# Mutating a minibinder against a Streptomyces carrier domain-containing protein

Our target is a carrier domain-containing protein from Streptomyces: MTENTAVDTAAGTAAPHSIEAIVATLEDAIAVDRPRRDLRLTDSISQDIRLDSLALLEVLTRVEEEFGIELIDTPETYTAGTVGDLAAVIQSKVAATGADTGQAV

Our starting minibinder is: PNLFEAIRSMSREEKIEILRYAKERLREARRSGRRPRITFREAFIEVLSEMAGGEASEEVRENEEEFLDVIFENLRSA

Co-folded model of the target and the binder:
Amino acid sequence: MTENTAVDTAAGTAAPHSIEAIVATLEDAIAVDRPRRDLRLTDSISQDIRLDSLALLEVLTRVEEEFGIELIDTPETYTAGTVGDLAAVIQSKVAATGADTGQAV
Amino acid sequence: PNLFEAIRSMSREEKIEILRYAKERLREARRSGRRPRITFREAFIEVLSEMAGGEASEEVRENEEEFLDVIFENLRSA
């Protein structure tokens, strides 16, 4: 059993909040209440993934718990139109807090 | 109707505060173990109902998606 679930720690210390790791977290958060689907950075949250307001908020709460960050309070969260835009917001918040994935050793 | 118009007229920051309060209510309810299965929807309805003095809870429940849509229109337009 390879439980290297510190997913991005294979890159050493600086990559646990890579865009790839964040997208994987988004995929998992969406799959809680919906059929699992792969996400592409260019996917539109509203049009391609079809996260309405409530579904988006539920996903955001799960991402906040995973990374120990605040997204719902952050206005720029809501201007994110694509998965890539949202992942960048998440990455920025994770980097700003330094609280979560960088410490998972 | 009055709650709907009141929310539509709120600033972007005020709308985000509603969502923040709902999130905090959700977190507190789960932390306390009192309502471990509370959803964001239920927390949102509670916050809006409190803002409206409690009597609008039926209106909020019947129209929660519309209230969320109005909130999100302002949020997305930055």

Every structure and binding effect here is computed, not measured.

## L26D, F72L, R76E

We begin by mutating the binder: L to D at position 26, F to L at 72 and R to E at 76. The result is predicted to grip far less firmly than the parent, our best design so far. Binder F72 rests against target S53, L56, L57 and Y78; the smaller leucine loses both target leucines. The added negative charges may also suit this acidic target poorly.

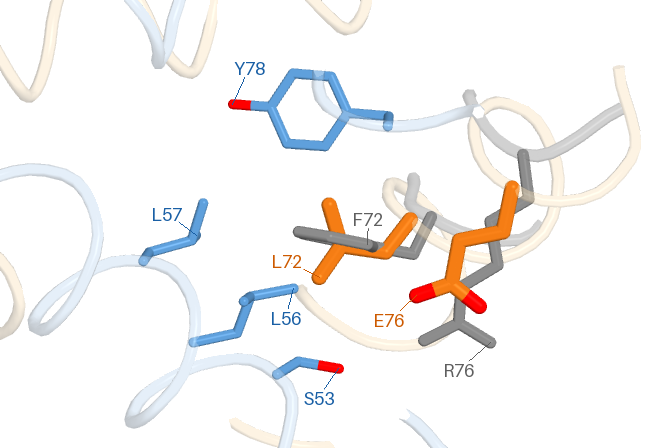
Binder mutations F72L and R76E by target S53, L56, L57 and Y78, with old side chains gray, new ones orange and target residues blue. Dashes in these pictures mark polar contacts in a single prediction; the text goes by what most predictions agree on, which may be fewer bonds.

## R27K, R30H, D69Y, F72I

With R to K at position 27, R to H at 30, D to Y at 69 and F to I at 72, predicted binding falls sharply. Binder positions 27 and 30 lose their salt bridges to target E64 and E65, respectively, and binder I72 misses target L56. Either kind of loss could matter.

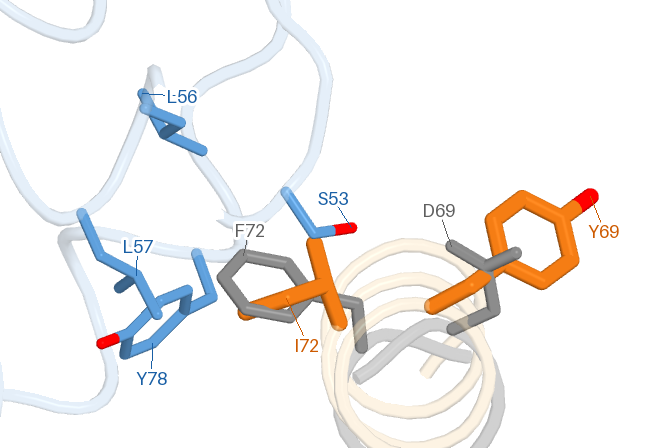
Binder F72I and D69Y by target S53, L56, L57 and Y78.

## R20L, R41W, L68F, F72L

R to L at position 20, R to W at 41, L to F at 68 and F to L at 72 make the binder bind far worse in the model. No reliable complex emerges. Binder positions 41 and 68 both touch target L54 in the parent, so two new rings might crowd it.

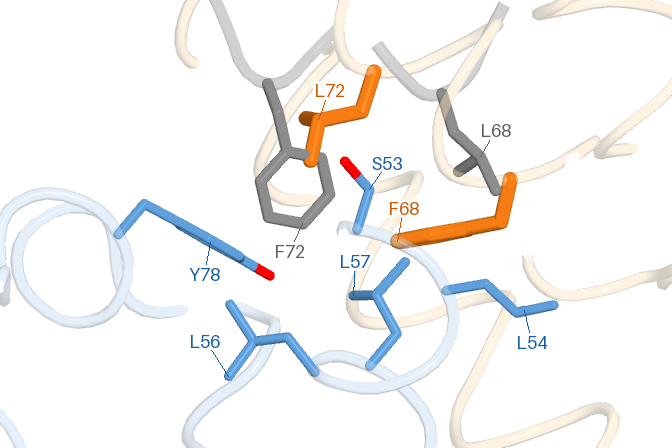
Binder F72L and L68F, overlaid on the parent's pose, by target S53, L54, L56, L57 and Y78.

## R12K, K23L, R76Q

Predicted binding strength for R to K at position 12, K to L at 23 and R to Q at 76 is far below the parent's, and the placement is uncertain. Binder K23 pairs with target E64, E70 and D73 in the parent, something uncharged leucine cannot do.

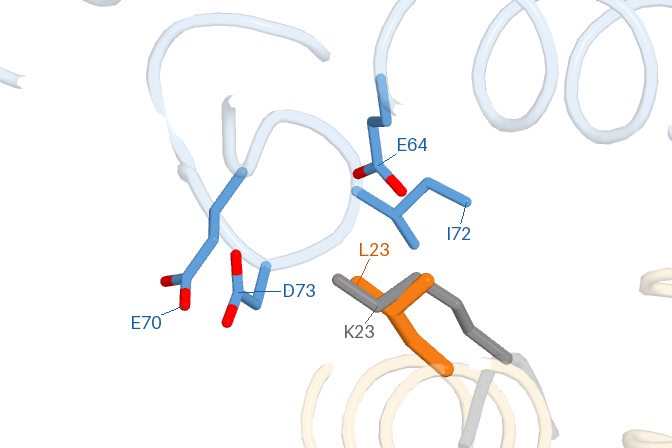
Binder K23L by target E64, E70, I72 and D73.

## K23R, M51L, L68A, L75I

Under K to R at position 23, M to L at 51, L to A at 68 and L to I at 75, predicted affinity goes down. Binder R23 keeps the salt bridges to target E64 and D73, but not E70. Elsewhere, binder R12 loses its hydrogen bond to the target's P75 backbone, and binder I16 leaves target P75 and Y78.

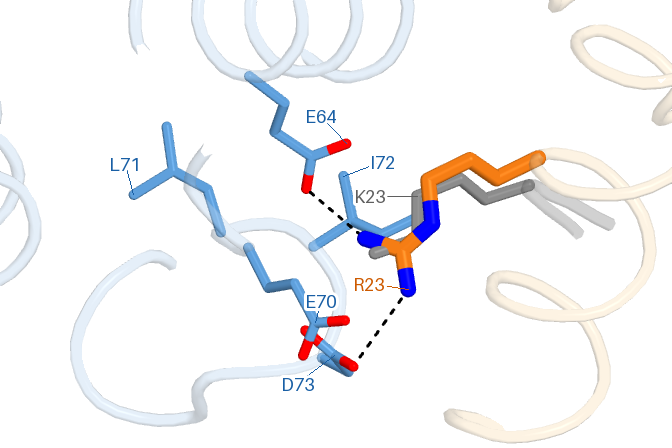
Binder K23R by target E64, E70, L71, I72 and D73.

## P1S, K23R, R41E, F72L

P to S at position 1, K to R at 23, R to E at 41 and F to L at 72 together appear roughly inconsequential for predicted binding. Binder L72 holds target L57 this time, and binder E41 gains a backbone hydrogen bond with target E58, perhaps offsetting lost contact with target P75. So leucine at 72 can be tolerated. Our parent is still the starting design.

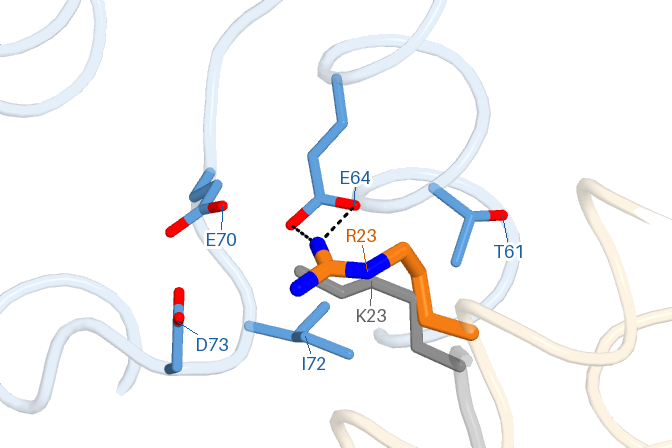
Binder K23R by target T61, E64, E70, I72 and D73.

## R12Q, K23R, R27V, L75I

R to Q at position 12, K to R at 23, R to V at 27 and L to I at 75 yield a binder expected to grip less firmly. Binder Q12 only grazes target P75, where arginine bonded to the backbone, and binder V27 gives up the salt bridges to target E64 and E70.

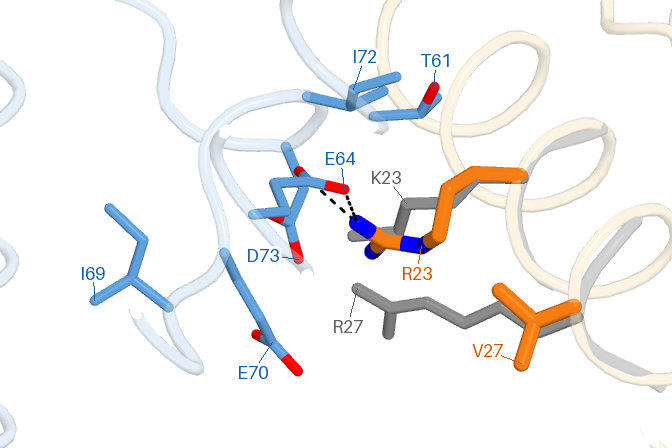
Binder K23R and R27V by target T61, E64, I69, E70, I72 and D73.

## R12E, R20H, L68W, R76M

With R to E at position 12, R to H at 20, L to W at 68 and R to M at 76, modelled binding falls. Binder W68 reaches target L57 as well as L54, and binder H20 hydrogen-bonds to target D73. But the bond to target P75 goes, and removing these arginines may weaken attraction to an acidic surface.

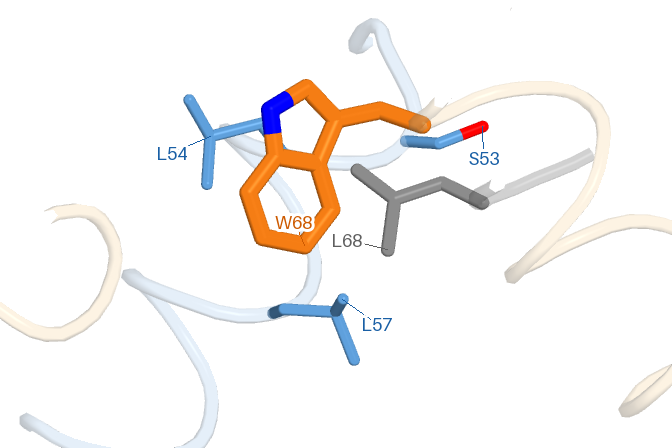
Binder L68W by target S53, L54 and L57.

## R20M, L68F, L75Y, R76W

R to M at position 20, L to F at 68, L to Y at 75 and R to W at 76 make predicted binding far worse. The model finds no dependable arrangement, so we can only guess that the new rings overfill the space around target L54 and Y78.

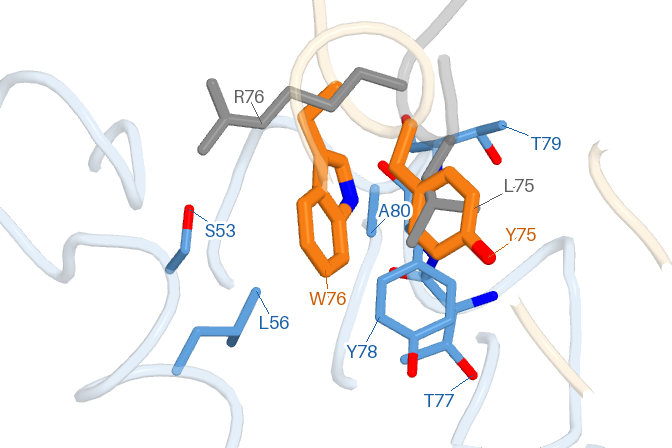
Binder R76W and L75Y, overlaid on the parent's pose, by target S53, L56, T77, Y78, T79 and A80.

## K23R, R27V, F40Y, E65Q

Predicted binding strength for K to R at position 23, R to V at 27, F to Y at 40 and E to Q at 65 is higher than the parent's. Binder Y40 keeps target L57 and adds packing and a backbone hydrogen bond with target E58. Neutral binder Q65 removes a negative charge beside target D52. The other two mutations also occurred in a design that fared worse, which points toward these changes without proving it. This becomes the parent.

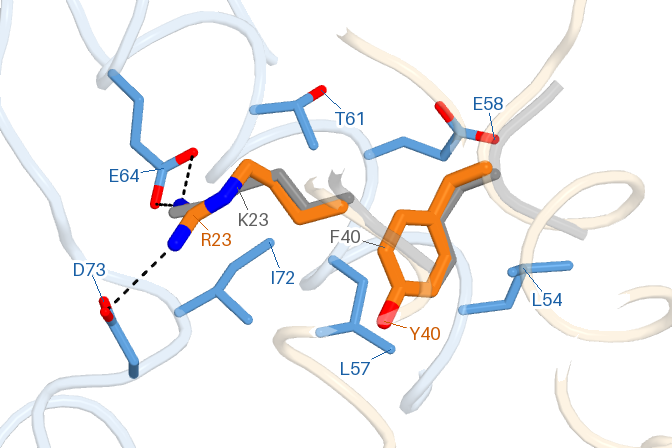
Binder K23R and F40Y by target L54, L57, E58, T61, E64, I72 and D73.

## L19R, E64K, L75V

Under L to R at binder position 19, E to K at 64 and L to V at 75, computed affinity plunges, with no trustworthy pose. In the parent, binder L19 lies against target L57 and Y78, and burying a charge there is probably costly.

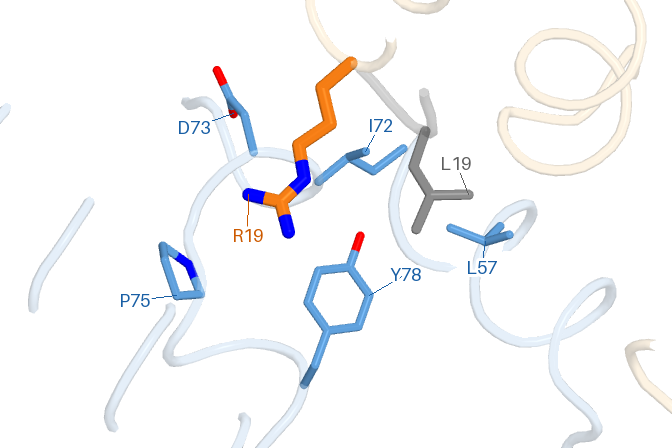
Binder L19R, overlaid on the parent's pose, by target L57, I72, D73, P75 and Y78.

## P1S, R20K, N74T, L75I

P to S at position 1, R to K at 20, N to T at 74 and L to I at 75 appear beneficial to predicted binding. Binder K20 and I75 still touch target D73 and Y78, respectively, and binder R76 now settles against that tyrosine. Such small shifts hardly explain the gain. We carry all four mutations forward.

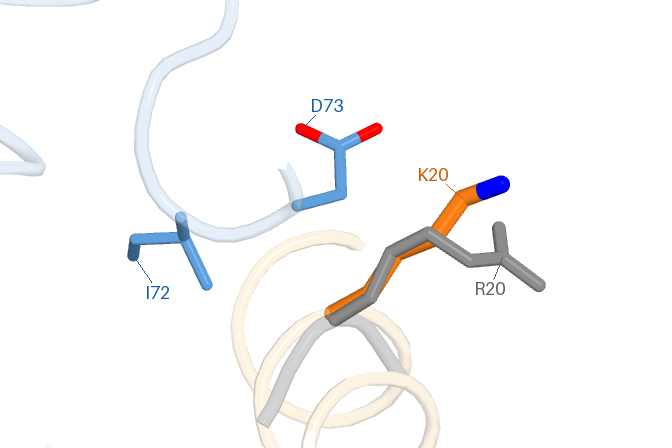
Binder R20K by target I72 and D73.

## R12A, R23Q, F72Y

R to A at position 12, R to Q at 23 and F to Y at 72 yield a far weaker predicted grip. Binder Q23 hydrogen-bonds to target T61 and E64, likely a poor trade for salt bridges to E64 and D73. Binder A12 loses target P75, while binder Y72 swaps target L57 for L56.

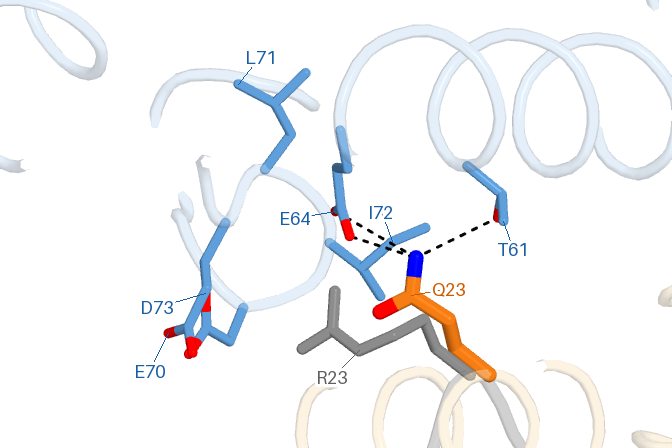
Binder R23Q by target T61, E64, E70, L71, I72 and D73.

## K15L, E42D, L68A

With K to L at position 15, E to D at 42 and L to A at 68, predicted binding rises. Of these, only binder A68 steadily touches the target, at L54. Binder K20 gains a salt bridge to target D73, and binder L26 and Y40 reach target T61 and L54, although binder R12 loses its hydrogen bond. Alanine may allow a closer fit, but it also featured in an earlier loss, so context seems to matter. This is our new parent.

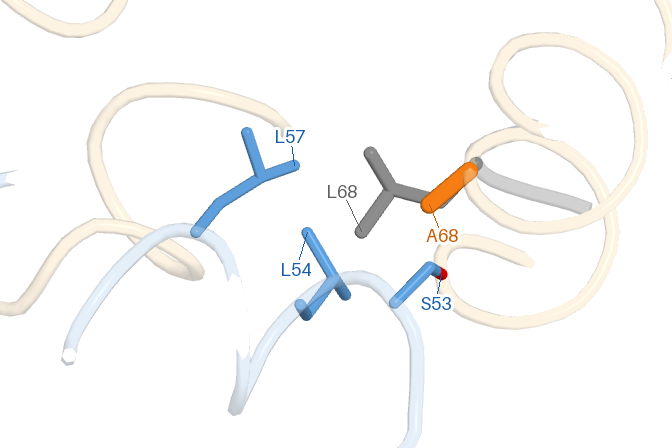
Binder L68A by target S53, L54 and L57.

## R23T, L26I, D69E

R to T at position 23, L to I at 26 and D to E at 69 make the binder bind far worse in the model. Short, neutral binder T23 cannot form salt bridges to target E64 and D73. Binder I26 loses target T61, and the longer binder E69 drops aspartate's hydrogen bonds to target S53.

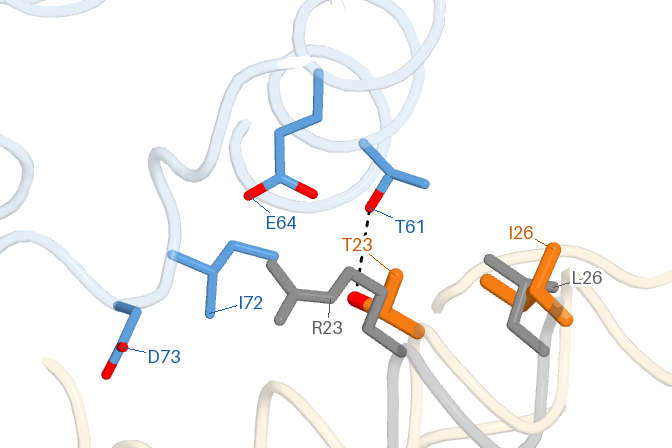
Binder R23T and L26I by target T61, E64, I72 and D73.

## L26V, F44R, E64L, F72R

Predicted binding strength for L to V at binder position 26, F to R at 44, E to L at 64 and F to R at 72 is far below the parent's. No convincing complex forms, plausibly because charges replace the rings covering target L54, L56, L57 and Y78.

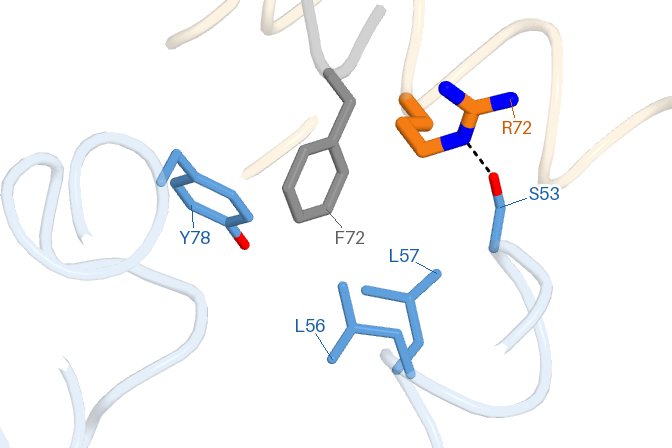
Binder F72R by target S53, L56, L57 and Y78.

## What this target wants

The best design is the parent completed by the mutations at 15, 42 and 68. It is predicted to bind far better than the start, with a confidently modelled interface.

Its sequence is: SNLFEAIRSMSREELIEILKYARERLVEARRSGRRPRITYRDAFIEVLSEMAGGEASEEVRENEQEFADVIFETIRSA

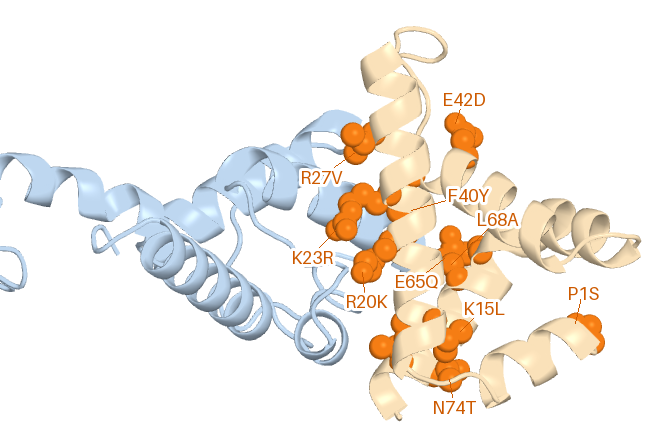
The final complex, with the target pale blue, the binder pale orange and side chains that differ from the start as orange spheres.

Because mutations came in groups, each position's role is an inference. The predictions favor a hydrophobic center: binder I16, L19, F72 and I75 around target Y78, with Y40, F44 and a small A68 at target L54. Around it, they favor a long, positive side chain at binder position 23, facing target E64 and D73, supported by binder K20 and R30. Near target D52 and S53, they favor neutral binder Q65 and short, hydrogen-bonding D69.

They disfavor charges at binder positions 19, 44 and 72, large rings at 68, and neutral residues at 23. Every design replacing binder R12 also fares worse, although that arginine makes no steady contact in the final model.